A protein surface that mixes hydrophobic side chains with charges and exposed backbone poses a chemical problem: a binder must cover the greasy parts without leaving polar groups cut off from both water and partners. Here that surface belongs to a bacterial blue (type 1) copper domain-containing protein, and the binder is a nanobody.

Target: MLNRFRAVFVFLVFCGGSLIAAEHEVGQKNKGFTVESLKIKVGDVVSFPNYDTFYHNVYSLSPTKIFDLGSYSQGKTQKVKFEKPGKITVQCAIHPEMKMTIDVQ

Starting nanobody: ELQLVESGGGLVQAGGSLTVSCAASGRTSSINAMAWSRQAPGKERELVAGISSFGITYYADTVKGRFTISRDNAKNTLYLQMNSLKPEDTAMYYCAANALPPGGKISDEEYWGQGTQVTVSG

Backbone model:
Amino acid sequence: MLNRFRAVFVFLVFCGGSLIAAEHEVGQKNKGFTVESLKIKVGDVVSFPNYDTFYHNVYSLSPTKIFDLGSYSQGKTQKVKFEKPGKITVQCAIHPEMKMTIDVQ
Amino acid sequence: ELQLVESGGGLVQAGGSLTVSCAASGRTSSINAMAWSRQAPGKERELVAGISSFGITYYADTVKGRFTISRDNAKNTLYLQMNSLKPEDTAMYYCAANALPPGGKISDEEYWGQGTQVTVSG
């Protein structure tokens, strides 16, 4: 009976990672970003809460994504969605030493 | 609504100069960063120059030293001064702005103009 050995061909369909966009946090505290380097997926969102008592700015002039969230006070949060792969340098224009990198994959 | 309208494109000889302009109207007080991008036939759109709300500028390596980005906040106008033009600068030039959306869930939105054609002959 040639049918006694059913070869179950498990096609490993690699569904790419999560199809649901994730949200990440990069805080602003003690004149620094709380994360120096962040790896995210295309479509993910990053929030930039201000935990300091003074104003912060968040901007990028990187080719992958240009954004500038203006300046905002303690307790406010601004959010950015990243839709293109590549590396982005994120900075504060008020405190020039504040820098972090986002790698969108 | 925020609208961006480019102007000043045209035909210029290699080695010549040209200035393109982008007039912003509508919710212009929500504009933070502005930029110029370009798209040549058969190529992907590329960032040429950008300017932040604090006046910090960026230039692509291919245009650095030849192009100057500036903005006039009183006129809500972005400029790109292009000197020493080369045939490879031929492209549709697009104005872009990063601004706060109405009702702001995601705090940044990109707005684009329809473009102005720059053609460098030689």

Numbering is sequential along each chain, not by an antibody scheme. Each mutant is made from, and compared with, the best design so far, called the incumbent. All structures and binding effects are computed estimates, untested by experiment.

## Mutant 1

Problem: Would S107Q, in CDR3, be expected to raise or lower binding?

Solution: Neither; predicted binding is about the same, and the start remains the incumbent. Glutamine keeps the backbone-to-backbone hydrogen bond with target K79 but loses serine's other contacts, including a hydrogen bond to target Q78, which therefore seem dispensable. Elsewhere, binder S52 meets target Y59.

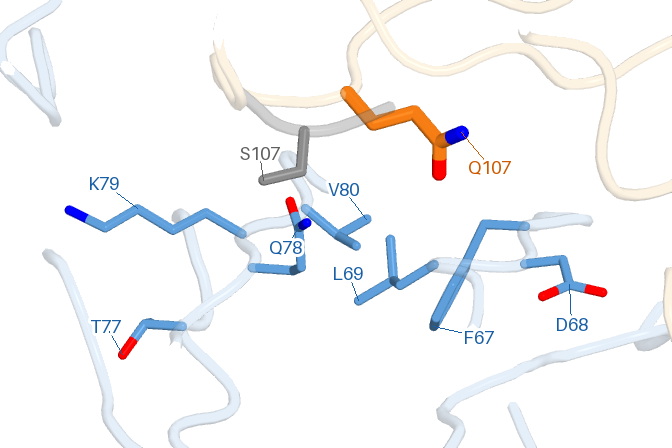
S107Q near target Q78 and K79, with the old side chain gray, the new one orange and target residues blue. Only one of the repeated predictions is pictured each time, with dashes for its possible hydrogen bonds; the text follows the consensus of the predictions, so the two can differ.

## Mutant 2

Problem: Is binding better after N32L, in CDR1, or not?

Solution: Better, by prediction. Asparagine rests on target D68 and hydrogen-bonds to its backbone. Leucine gives up that bond but lies across target D68, L69 and G70, and the broader packing plausibly outweighs the loss. N32L is carried forward.

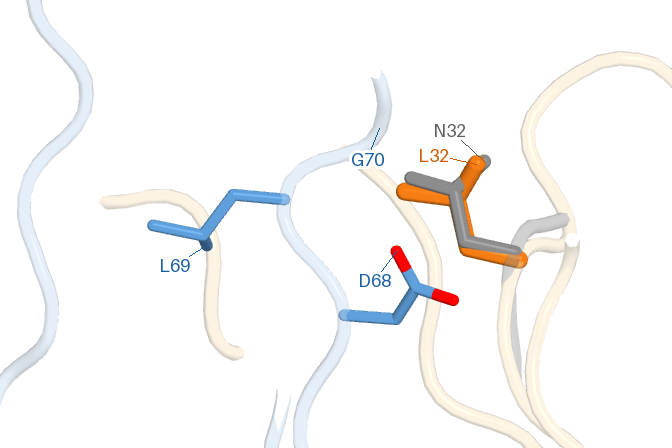
N32L beside target D68, L69 and G70.

## Mutant 3

Problem: Is D108A, in CDR3, deleterious to binding?

Solution: Yes, it is predicted to be deleterious, and it is dropped. Aspartate forms a salt bridge with target K65 and touches target V80, whereas alanine only grazes target D68. Binder S107 also loses its bond to target Q78. The missing charge pair is a likely cause.

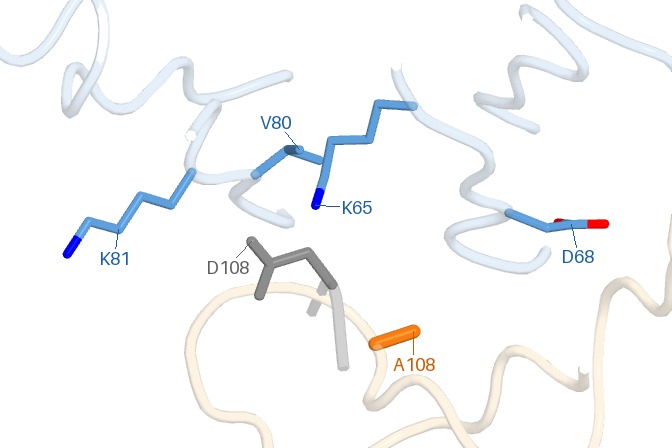
D108A with target K65, D68 and V80.

## Mutant 4

Problem: Does the CDR2 mutant S52F+F54L+I56L lose affinity?

Solution: Yes, predicted affinity falls sharply, so the incumbent stays. Binder residue 52 trades target Y59 for L61, I66 and D68, while residue 54 loses target N57 and residue 56 loses target A93. A ring in place of a small serine may crowd the loop, though no edit is tested alone.

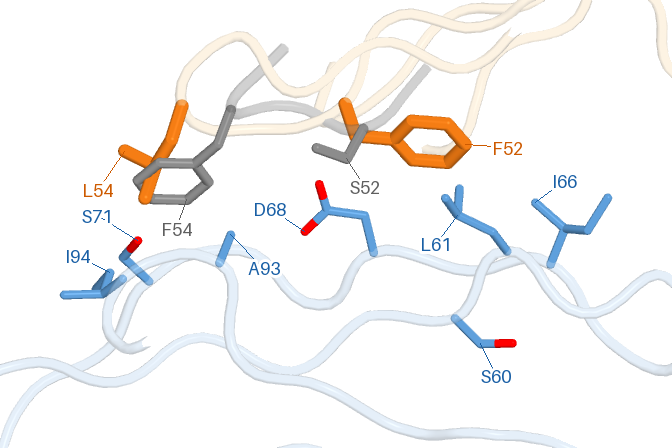
F54L and S52F with target L61, I66, D68, A93 and I94.

## Mutant 5

Problem: Should N98D, in CDR3, raise or lower binding?

Solution: Lower it, most likely, and by a large predicted margin. Aspartate still touches target F67 and bonds to the backbone of target D68, but binder D108 loses its salt bridge. Since the side chain's shape hardly changes, repulsion from the acidic target D68 is a reasonable inference. Asparagine stays.

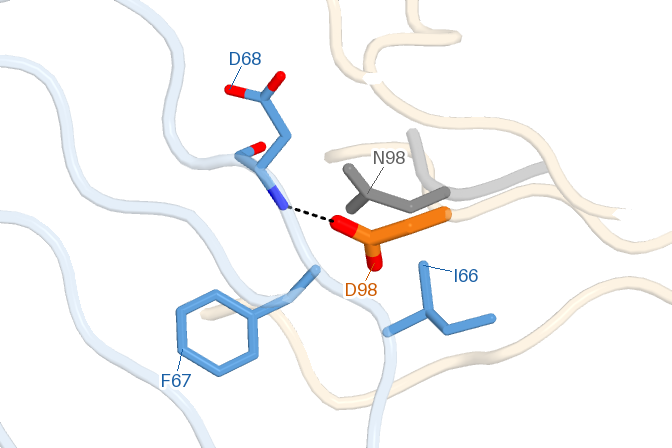
N98D beside target I66, F67 and D68.

## Mutant 6

Problem: Does L32I, in CDR1, make binding better, or not?

Solution: It does not; predicted binding is far worse, and leucine stays. Leucine spans target D68 to G70, but the isoleucine mutant cannot be placed reliably, so there are no new contacts to explain the result. Branching closer to the backbone may fit poorly here.

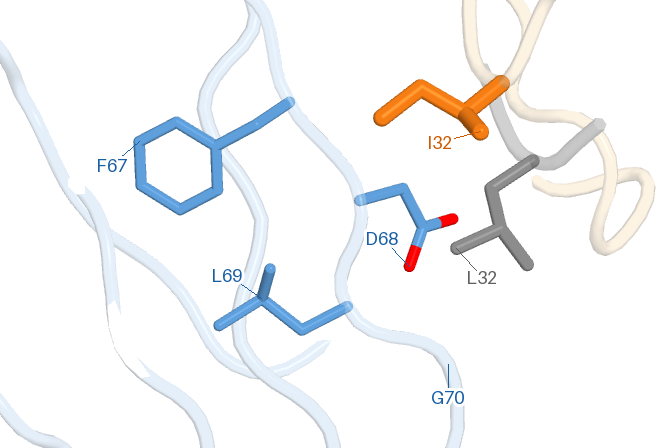
L32I with target D68, L69 and G70.

## Mutant 7

Problem: Is S52T+S53G+S107Y, spanning CDR2 and CDR3, deleterious?

Solution: No, it is modelled as neutral, and the incumbent stays. Tyrosine leaves target Q78 to cover F67, L69 and V80, and its backbone pairs with both target K79 and K81. Threonine adds contact with target L61. However, glycine loses serine's side-chain bond to target D68, and binder L32 releases target L69 and G70. Gains and losses may cancel.

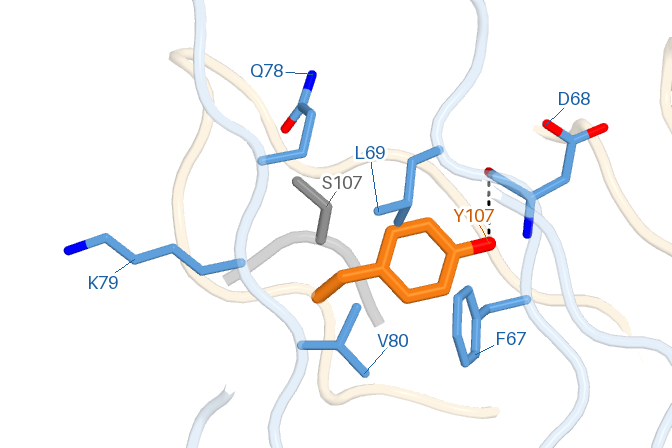
S107Y among target F67, L69, Q78 and V80.

## Mutant 8

Problem: Does the Y58K+E110L mutant lose affinity?

Solution: No, it gains predicted affinity and becomes the incumbent. In CDR2, lysine keeps tyrosine's contact with target L61 but not P63. In CDR3, leucine brushes target I66, where glutamate had no steady partner. These contacts hardly explain the gain. Both edits make the binder less negative, which might suit a site containing target D68 and E83.

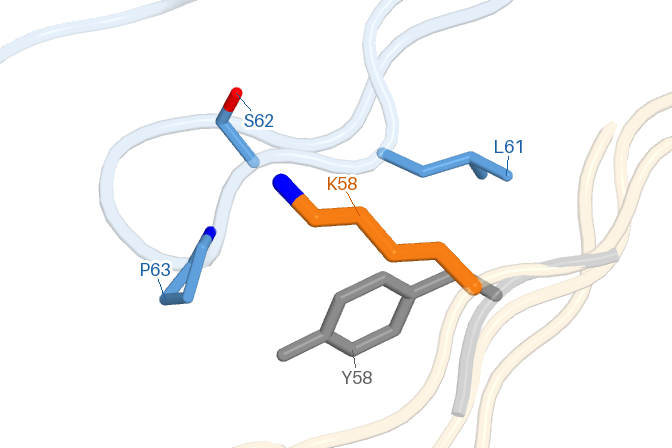
Y58K beside target L61, S62 and P63.

## Mutant 9

Problem: Would F54Y+N98D+D108P be expected to raise or lower binding?

Solution: Lower it greatly, by prediction, so none is kept. In CDR2, tyrosine retains phenylalanine's contacts and adds a hydrogen bond to target S71. In CDR3, proline, which has no backbone NH, loses the backbone bond to target K65. N98D is already costly alone and could account for the drop, leaving the value of F54Y unknown.

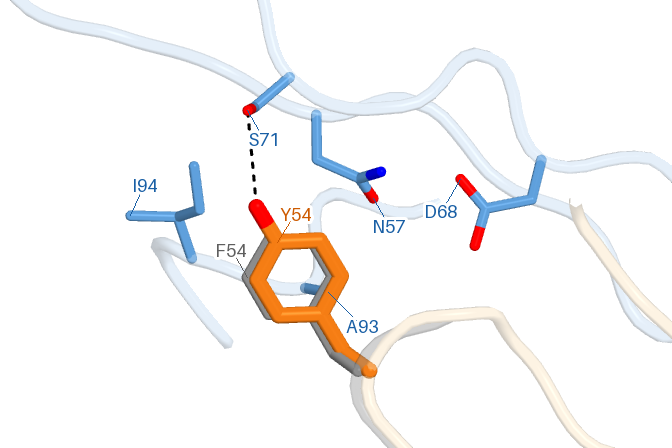
F54Y with target N57, S71, A93 and I94.

## Mutant 10

Problem: Is binding better after S52A+N98S+S107L, or not?

Solution: Better, the model says, and all three edits are carried forward. Binder S107 only skims the target, whereas leucine settles against target F67, L69 and V80 and pairs its backbone with target K79 and K81. Alanine adds target L61 to the existing Y59 contact, while the smaller residue 98 gives up its bond to the target D68 backbone. Covering the hydrophobic patch is an attractive explanation, but the credit cannot be divided.

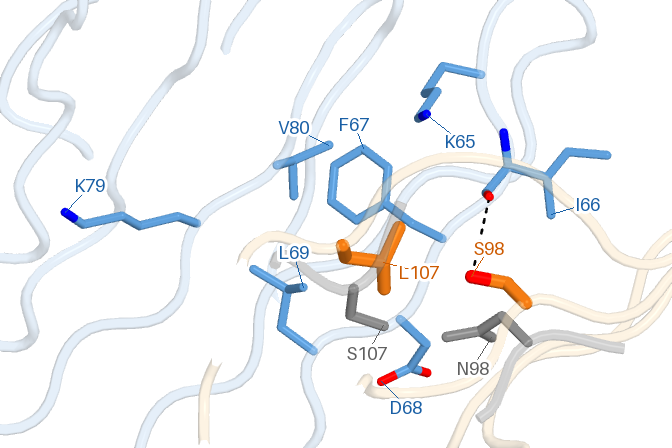
S107L and N98S with target F67, D68, L69 and V80.

## Mutant 11

Problem: Is S98L, in CDR3, deleterious to binding?

Solution: Yes, severely so in the prediction, and serine stays. Serine sits lightly against target I66, F67 and D68, while the leucine mutant yields no trustworthy binding arrangement. There may be too little room for a branched, bulky side chain, though no contacts confirm this.

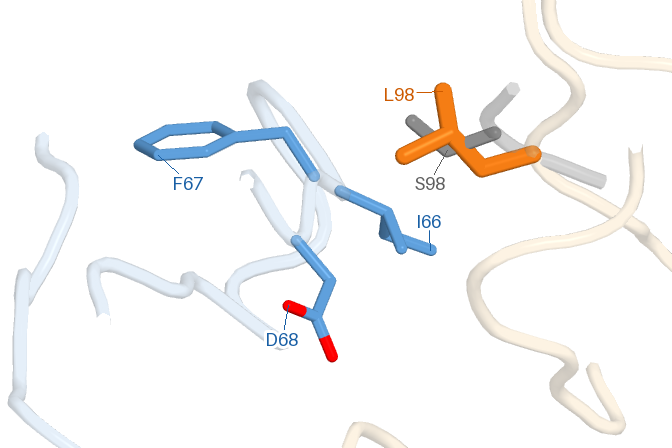
S98L with target I66, F67 and D68.

## Mutant 12

Problem: Does the CDR2 mutant T57W lose affinity?

Solution: Yes, computed affinity is lost, and the edit is dropped. Threonine grazes target L61, and tryptophan finds no steady partner. Other contacts shift: some form, but binder A52 loses target L61 and binder L107 loses target V80. The large ring seems to disturb the fit without contributing itself.

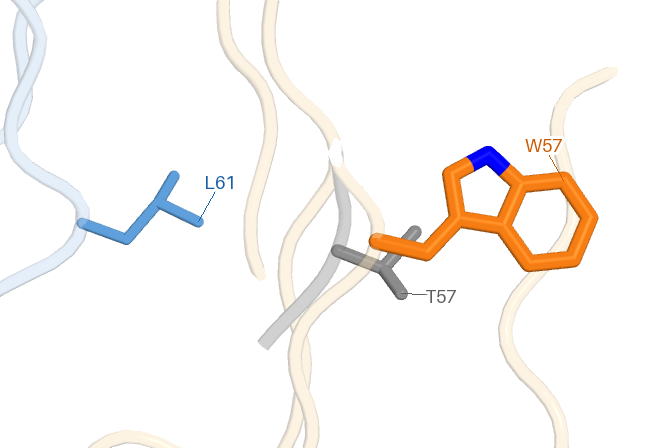
T57W near target L61.

## Mutant 13

Problem: Should I51K+S53K+L110Q raise or lower binding?

Solution: Lower it, with a large predicted loss, so the incumbent stays. In CDR2, residue 51 remains peripheral, and K53 loses serine's side-chain hydrogen bond to target D68 without forming a salt bridge. In CDR3, glutamine swaps packing against target I66 for a bond to its backbone and contact with target K65. Whichever edit is responsible, adding positive charge is no general recipe.

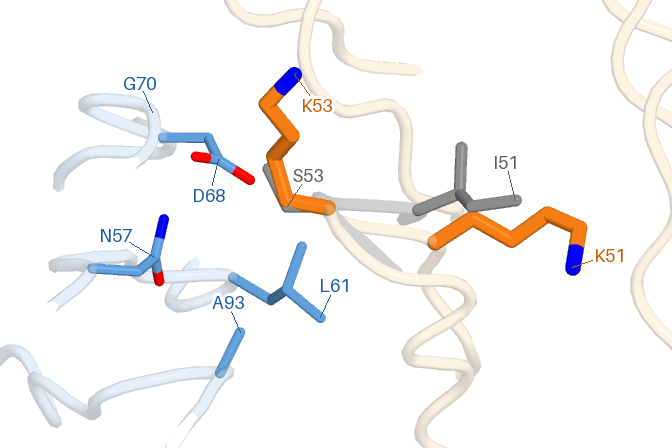
S53K and I51K with target N57, L61 and D68.

## Mutant 14

Problem: Is binding better with F54P+L107T, or not?

Solution: It is predicted to be far worse, and neither edit is kept. In CDR2, phenylalanine covers target A93 and I94, while proline scarcely reaches A93. In CDR3, threonine holds target L69 but loses F67, V80 and the backbone pairing with K81. Two hydrophobic contact areas shrink at once, and either could explain the fall.

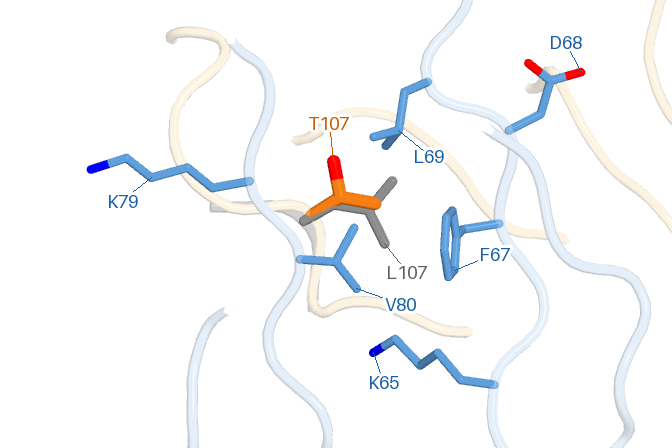
L107T among target F67, L69, K79 and V80.

## Mutant 15

Problem: Is S98M+L100K+L107W, all in CDR3, deleterious?

Solution: Yes, deleterious by prediction, so the incumbent stays. Methionine lies along target K65 to F67. Lysine trades packing against target L69 for a hydrogen bond to Q78. Tryptophan also bonds to target Q78 but loses F67, and binder D108 loses its bond to target K65. The new contacts apparently do not repay these losses.

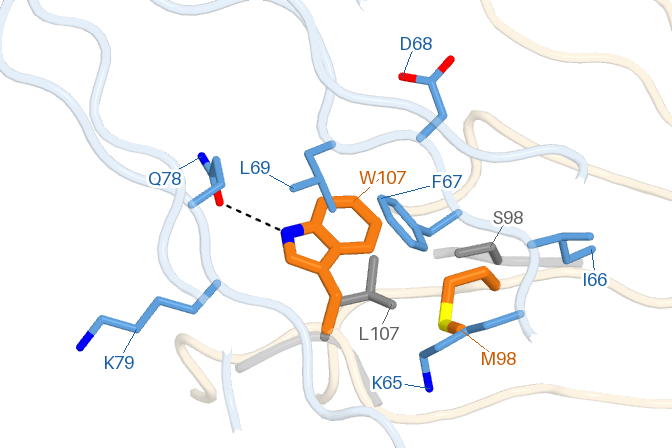
L107W and S98M with target K65, F67, L69 and Q78.

## Mutant 16

Problem: Does the L32N+K58E mutant lose affinity?

Solution: No, predicted affinity is roughly preserved, and the incumbent stays. In CDR1, asparagine regains its bond to the target D68 backbone, as does residue 98 in CDR3. The incumbent's L32 now packs only against target D68, so its earlier advantage may have faded. In CDR2, glutamate touches target L61 just as lysine does, suggesting that charge matters little there, unless the two edits offset each other.

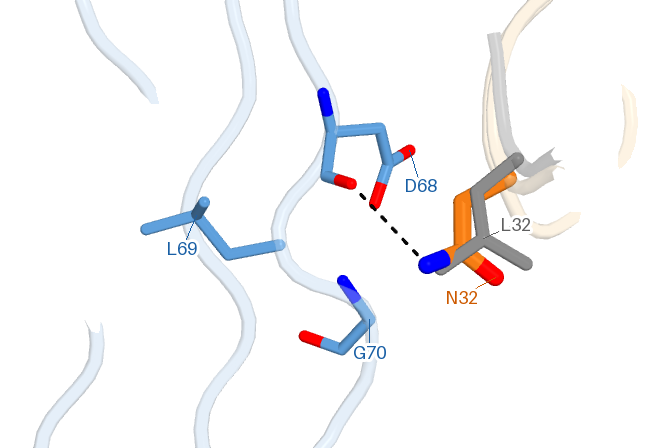
L32N beside target D68, L69 and G70.

## What the target wants

The best design overall is mutant 10, carrying N32L+S52A+Y58K+N98S+S107L+E110L. It is predicted to bind far better than the start, with a confidently modelled interface.

Final nanobody: ELQLVESGGGLVQAGGSLTVSCAASGRTSSILAMAWSRQAPGKERELVAGIASFGITKYADTVKGRFTISRDNAKNTLYLQMNSLKPEDTAMYYCAASALPPGGKILDELYWGQGTQVTVSG

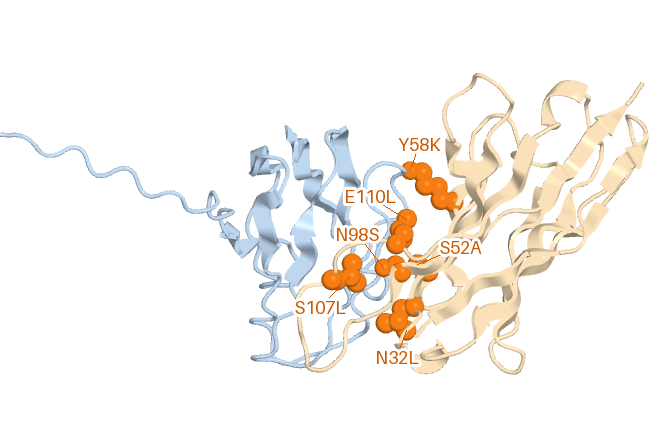
The final complex, with the target pale blue, the binder pale orange and side chains that differ from the start as orange spheres.

The predictions favor hydrophobic packing around a few hydrogen bonds. In CDR3, binder L107 covers target F67, L69 and V80 while pairing with the backbone of target K79 and K81, supported by the aliphatic binder residues L100, I106 and L110. Aspartate, which engages target K65, is preferred to alanine at binder position 108. In CDR2, the favored design has aromatic F54 and aliphatic I56 over target Y59, A93 and I94, a small residue at 52, and serine at 53 bonding to target D68. Framework L47 covers target P63 and I66. Binder position 32 accepts leucine or, in the later setting, asparagine, and position 98 does best small and uncharged.

The predictions most directly disfavor isoleucine at binder position 32, tryptophan at 57, aspartate or leucine at 98, and alanine at 108. Phenylalanine at 52, lysine at 53, proline at 54 or 108, and threonine or tryptophan at 107 also call for caution, though they appear only in combinations.